The target is translation initiation factor IF-2 from the Terrabacteria group.

Target sequence: MGFADLSIADIAAEYHLPVEKVFHLCDRFKIAYKNQHTCLALEDAKAVISEILASKPKNLNDQDS

Starting nanobody, numbered sequentially along the chain: QVQLVESVGGLVQPGDSLRLSCAASGPNFSILITAWFRQVPGKEREFVSHIDDDGNINYADSVEGRFTISRDSAKRTVYLQMNTLAPEDTAAYYCAALLVRLDGYGTPRMGFSWGQGTLVTVSS

This is the structural model for those sequences.
């Protein structure tokens, strides 16, 4: 992926997350969005991605307890 | 075009230390976040640590206290110091980055980049 406007959907795809999880992060950080195609400003994208990384994302198809 | 290059990993004994580096090359970008991931064959990639351009750091619980992430901004290099290595730390280690550059209108554009990975083997 090259340099572009980074949408909520782009972030979700990069980290293999449902778009809804990225929406929840935007809500938590008070980041406005309209839908999954909304592009995030630089500081907003940084905050969301930092939180995704910190939460240690796991795949959704297999969960060992 | 951005390239992330990890240092060569290695074969080490339990209890040993190893330091990995991730150097970013290419023109016209800044690094917002650098992260380390690892992957054991047959499993999903697992988060290890990240550092951002403000110096905020986070670690996975499994490595906290043993691994240290650091940054040398002048060299555009991020390091992962891995101490007290155990066989469970055996994996391919990947660095990844969130990058930014200005386009011809001064608008920030973001991108992701991943290194090719480097193997660390901890055996008894």
């Amino acid at each position: 992926m090259g340099f572009a406007d980074l949408s909520i959907a782009d972030i979700a795809a990069e980290y293999h997350l449902p778009v809804e999880k990225v929406f929840h992060l935007c809500d938590r950080f008070k980041i406005a969005y309209k839908n999954q195609h909304t592009c995030l400003a630089l500081e907003d994208a940084k905050a969301v991605i930092s939180e995704i990384l910190a939460s240690k994302p796991k795949n959704l198809n297999d969960q060992d307890s | 075009q951005v390239q992330l290059v990890e240092s060569v990993g290695g074969l080490v004994q339990p209890g040993d230390s190893l330091r990995l580096s991730c150097a970013a090359s290419g023109p016209n970008f800044s690094i917002l976040i650098t992260a380390w991931f690892r992957q054991v064959p047959g499993k999903e990639r697992e988060f290890v640590s990240h550092i951002d351009d403000d110096g905020n750091i986070n670690y996975a619980d499994s490595v906290e206290g043993r691994f240290t992430i650091s940054r040398d901004s002048a060299k555009r290099t991020v390091y992962l110091q891995m101490n007290t290595l155990a066989p469970e730390d055996t994996a391919a280690y990947y660095c990844a980055a969130l990058l930014v550059r200005l386009d011809g209108y001064g608008t920030p554009r973001m991108g992701f980049s991943w290194g090719q990975g480097t193997l660390v083997t901890v055996s008894s």

All structures and binding effects described here are computed, not measured.

## Position 109 in CDR3

What does phenylalanine in place of the nanobody's Arg109 do? It is predicted to diminish binding. Arginine lies against target Phe3 and Ala4 and forms a salt bridge with Asp5, whereas the uncharged ring only touches Asp5. Nanobody Phe29 and Phe37 also lose contacts. Positive charge probably matters here, and the starting sequence remains the working design.

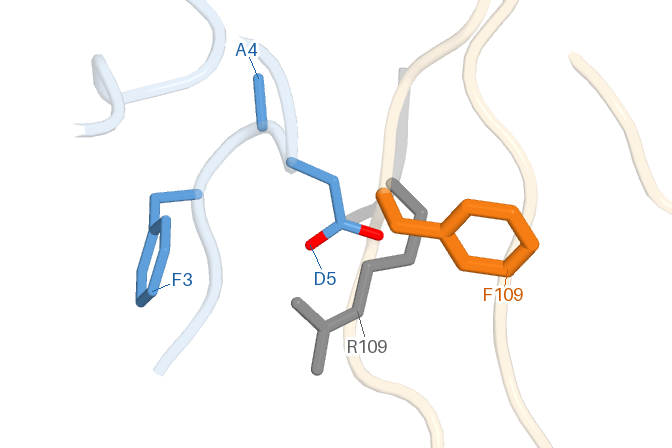
Arg109 (gray) and its phenylalanine replacement (orange) beside target Phe3, Ala4 and Asp5 (blue). Only one of the repeated predictions is pictured each time, with dashes for its possible hydrogen bonds; the discussion ignores those that don't recur across predictions.

## Position 52 in CDR2

How does glutamate in place of Asp52 fare? Predicted binding is essentially unchanged, so aspartate stays. The longer side chain adds a salt bridge to an existing contact with target Lys46 and hydrogen-bonds to Ser50. However, nanobody Asp54 loses its own bridge to Lys46, which may cancel the gain.

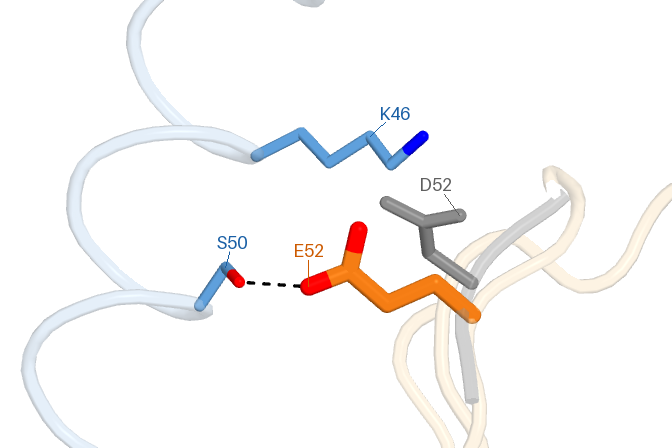
Glutamate in place of Asp52, near target Lys46 and Ser50.

## Position 111 in CDR3

What about isoleucine in place of Gly111? This variant is predicted to diminish binding sharply. Glycine only grazes target Gly2 and Phe3, and with isoleucine no reliable complex emerges. The loop may need glycine's small size or backbone freedom.

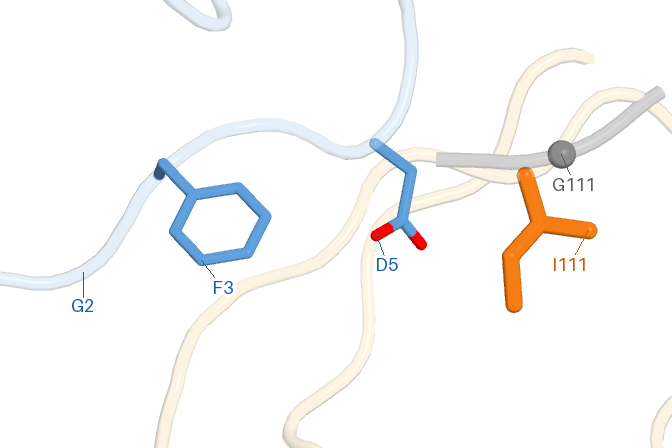
Isoleucine in place of Gly111, with target Gly2, Phe3 and Asp5.

## Position 33 in CDR1

What follows from glycine in place of Ile33? Predicted binding is greatly diminished. Isoleucine rests on Lys46, Ile49 and Ser50 of a target helix. Without that side chain the nanobody cannot be placed with confidence, suggesting that it provides important support.

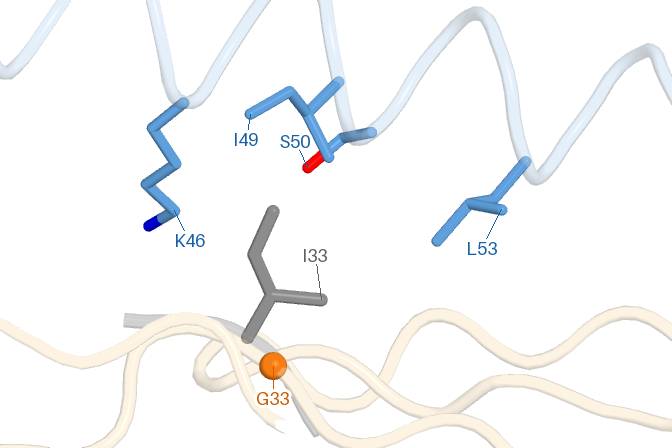
Glycine in place of Ile33, with target Lys46, Ile49 and Ser50.

## Position 98 in CDR3

And glycine in place of Leu98? It too is predicted to diminish binding severely. Leucine meets target Ile49, while the variant has no dependable bound arrangement. Glycine may leave a hydrophobic gap and loosen the loop.

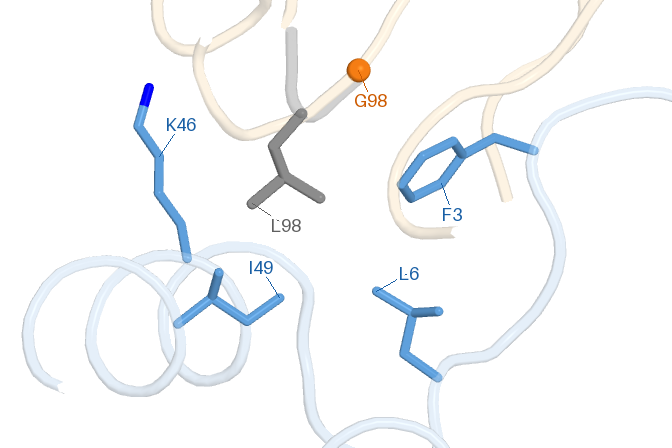
Glycine in place of Leu98, with target Leu6, Lys46 and Ile49.

## Position 112 in CDR3

What happens with alanine in place of Phe112? The substitution is predicted to diminish binding. The ring spans target Met1, Leu6, Glu14, Tyr15 and Ile49, but alanine reaches only Glu14, probably leaving a largely nonpolar patch uncovered.

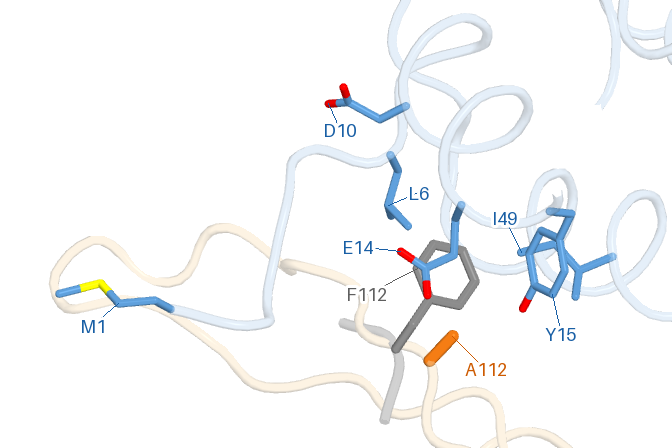
Alanine in place of Phe112, near target Leu6, Glu14, Tyr15 and Ile49.

## Position 32 in CDR1

Does isoleucine in place of Leu32 make a difference? It is predicted to boost binding, and it joins the working design. The contact moves from target Leu42 to Lys46. Isoleucine is the same size as leucine but branches nearer the backbone, a shape that may suit the hydrocarbon stem of that lysine.

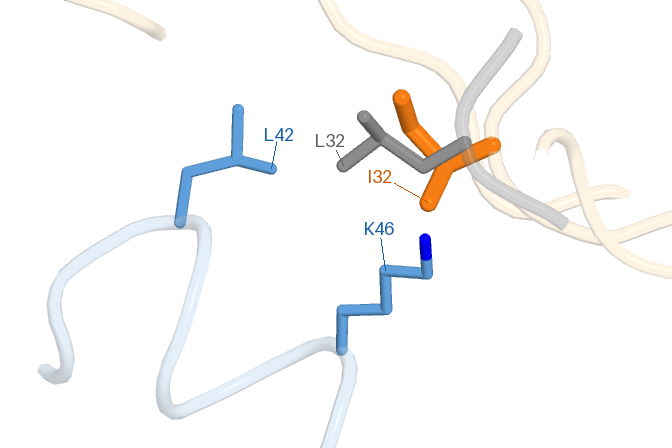
Isoleucine in place of Leu32, near target Leu42 and Lys46.

## Histidine at 112

How does histidine in place of Phe112 compare? Predicted binding diminishes. Histidine keeps the contacts with target Leu6, Glu14 and Tyr15 and adds a hydrogen bond to Tyr15, but loses Ile49. The polar bond apparently cannot make up for reduced hydrophobic coverage.

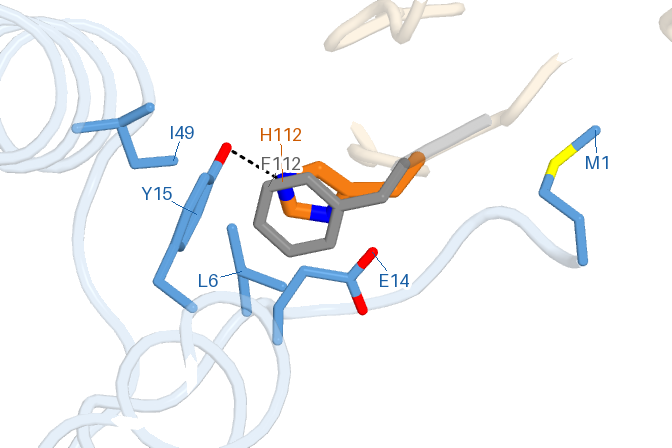
Histidine in place of Phe112, near target Leu6, Glu14, Tyr15 and Ile49.

## Leucine at 112

What of leucine in place of Phe112? This is also predicted to diminish binding. Leucine retains target Leu6 and Glu14 but misses Tyr15 and Ile49. Hydrophobicity alone seems insufficient without the reach of phenylalanine's ring.

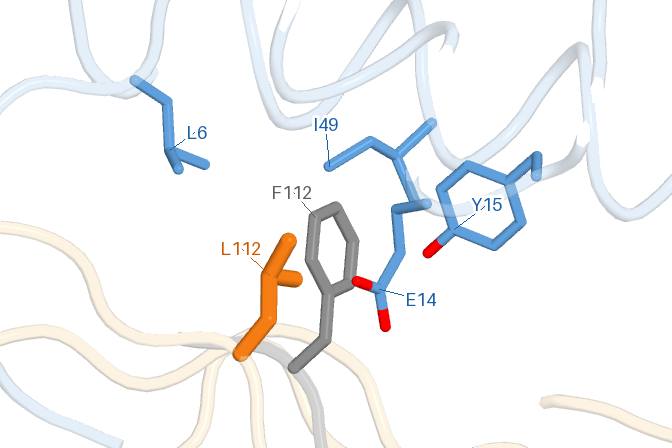
Leucine in place of Phe112, near target Leu6, Glu14, Tyr15 and Ile49.

## Position 58 in CDR2

What does methionine in place of Asn58 bring? It is predicted to diminish binding greatly. Asparagine hydrogen-bonds to the backbone of target Ala54, whereas methionine merely leans on that residue. A compact polar side chain may fit this spot better.

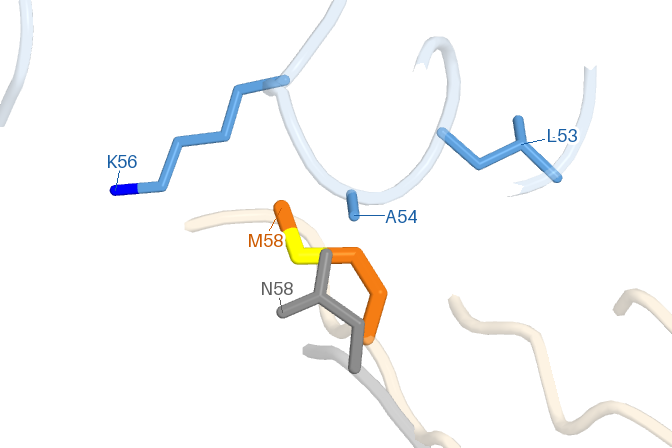
Methionine in place of Asn58, near target Leu53, Ala54 and Lys56.

## Phenylalanine at 98

How does phenylalanine in place of Leu98 fare? The variant is predicted to boost binding and becomes the working design, retaining Ile32. Where leucine touches only target Ile49, the ring also reaches Leu6, Leu42 and Lys46. Fuller packing seems to outweigh losses elsewhere: nanobody Asp61 gives up a salt bridge with target Lys56, and nanobody Met110 a contact with target Ala45.

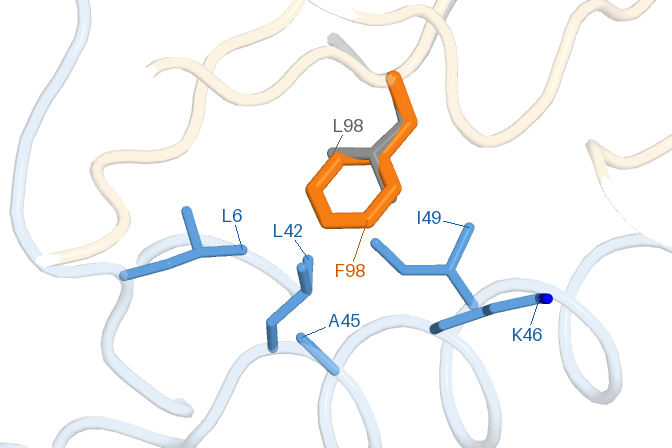
Phenylalanine in place of Leu98, near target Leu6, Leu42, Lys46 and Ile49.

## Valine at 58

What about valine in place of Asn58? Binding is predicted to diminish. In the working design asparagine now rests against target Ala54, which valine scarcely reaches. Nanobody Phe47 and His50 gain contacts, but apparently do not compensate for another nonpolar replacement here.

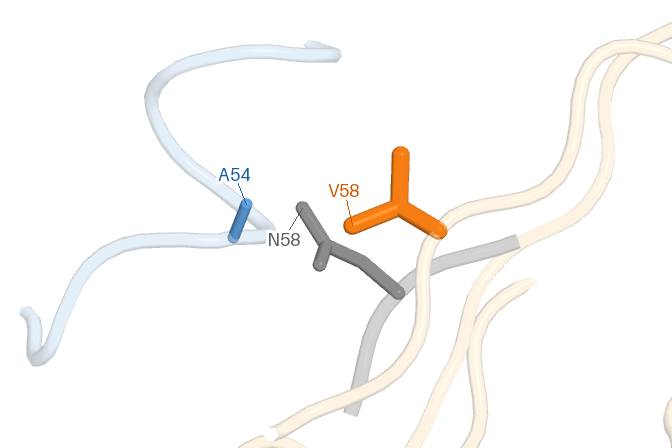
Valine in place of Asn58, near target Ala54.

## Position 110 in CDR3

What is the effect of tyrosine in place of Met110? It is predicted to diminish binding. Tyrosine preserves the backbone hydrogen bond with target Ala4 and the contacts with Leu6 and Leu42, adding a hydrogen bond to Leu42's backbone. Nanobody Ile32 and His50 gain contacts, but Phe98 loses target Leu42 and Lys46, and nanobody Val100 also loses Leu42. The bulky side chain may displace its neighbors.

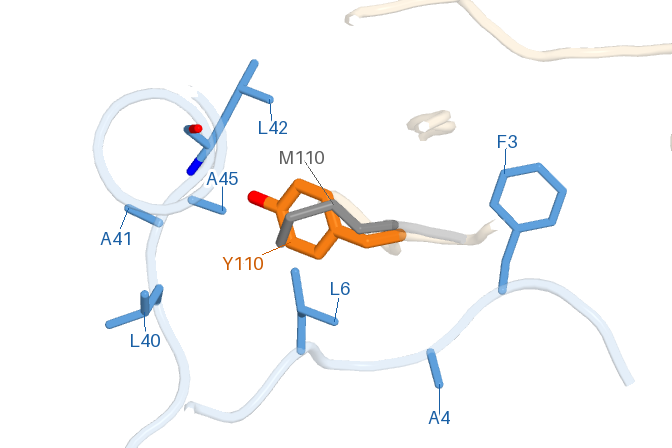
Tyrosine in place of Met110, near target Ala4, Leu6 and Leu42.

## Aspartate at 110

And aspartate in place of Met110? Predicted binding diminishes steeply. Methionine lies against target Leu6 and Leu42, while the variant yields no trustworthy complex. Burying a charge beside those leucines is probably costly.

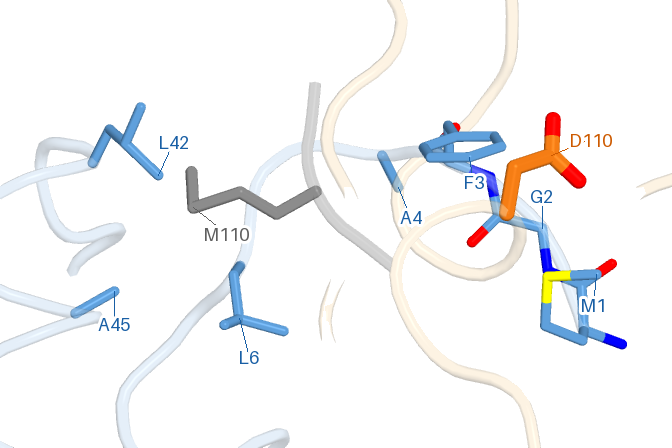
Aspartate in place of Met110, overlaid on the working design's pose, with target Ala4, Leu6 and Leu42.

## Tyrosine at 33

What comes of tyrosine in place of Ile33? The substitution is predicted to diminish binding drastically. Isoleucine sits against target Ile49 and Ser50, and with tyrosine the nanobody's placement becomes uncertain. Taken with the glycine variant, this suggests a need for a medium-sized nonpolar side chain.

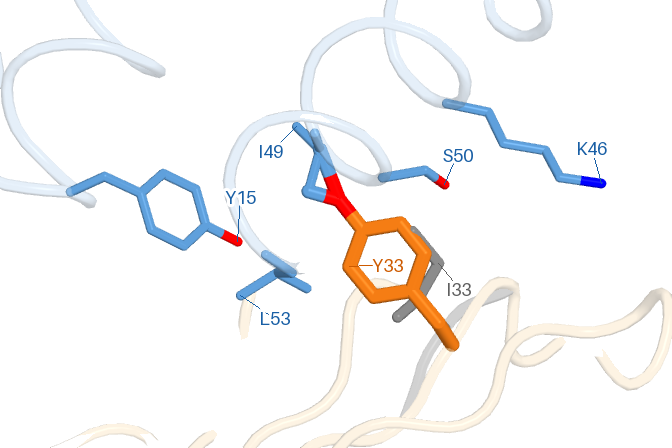
Tyrosine in place of Ile33, with target Ile49, Ser50 and Leu53.

## Phenylalanine at 110

Does phenylalanine in place of Met110 change anything? Predicted binding holds about steady, so methionine stays. The backbone bond to target Ala4 and the contacts with Leu6 and Leu42 persist. As with tyrosine, nanobody Ile32 and His50 gain contacts while Phe98 loses some, but here Val100 keeps its hold on target Leu42. Tyrosine's penalty may therefore stem from its hydroxyl more than its ring.

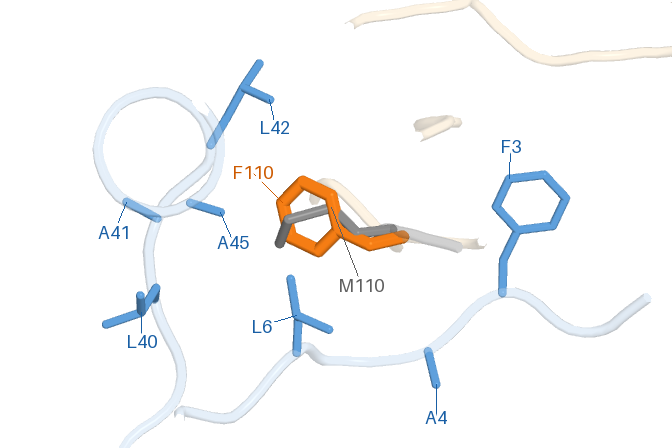
Phenylalanine in place of Met110, near target Ala4, Leu6 and Leu42.

## Lysine at 109

What does lysine in place of Arg109 do? It is predicted to boost binding and is carried forward. Both residues touch target Phe3 and Ala4 and form a salt bridge with Asp5, so the contacts do not explain the gain.

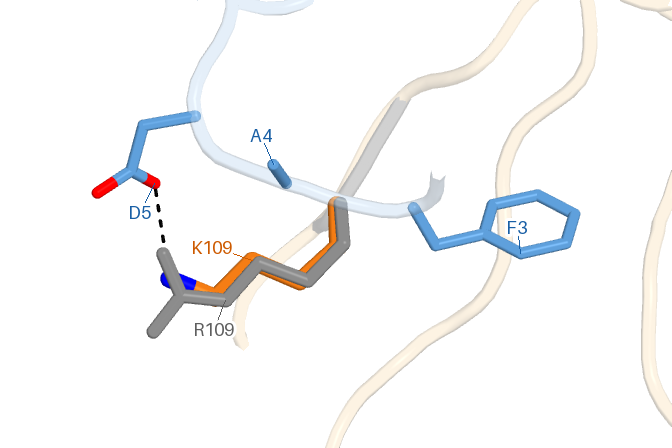
Lysine in place of Arg109, near target Phe3, Ala4 and Asp5.

## The resulting design

Which design comes out best? It has isoleucine in place of Leu32, phenylalanine in place of Leu98 and lysine in place of Arg109. Together these are predicted to boost binding greatly over the start, with a confidently modelled interface.

Final sequence: QVQLVESVGGLVQPGDSLRLSCAASGPNFSIIITAWFRQVPGKEREFVSHIDDDGNINYADSVEGRFTISRDSAKRTVYLQMNTLAPEDTAAYYCAAFLVRLDGYGTPKMGFSWGQGTLVTVSS

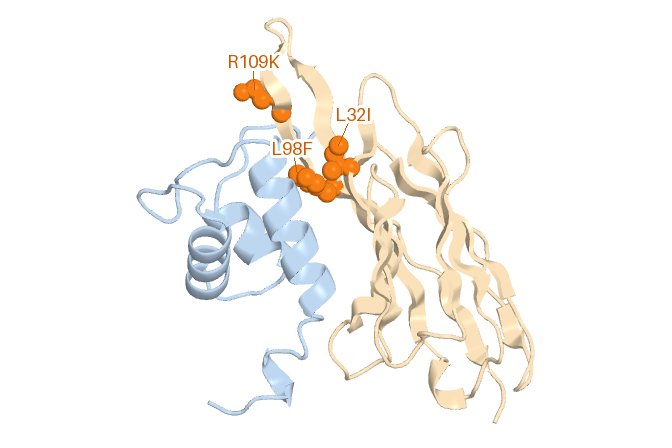
The final complex, with the target pale blue, the nanobody pale orange and the substituted side chains as orange spheres.

## The target's preferences

What does this target want from a binder? The predictions favor hydrophobic coverage of target Leu6, Tyr15, Leu42 and Ile49, supplied by phenylalanines at nanobody positions 98 and 112 and methionine or phenylalanine at 110. Isoleucines at 32 and 33 suit the helix bearing target Lys46 and Ile49.

Around this core, the favored design pairs a positive residue at 109, preferably lysine, with target Asp5, and acidic residues at 52 to 54 with target Lys46. It also keeps asparagine at 58, glycine at 111 and the backbone hydrogen bond from 110 to target Ala4.

The predictions argue against stripping the side chain from 33 or 98, shrinking 112, adding bulk at 33 or 111, making 58 or 109 nonpolar, and placing aspartate or tyrosine at 110. An extra hydrogen bond is not expected to help when it comes at the expense of hydrophobic packing.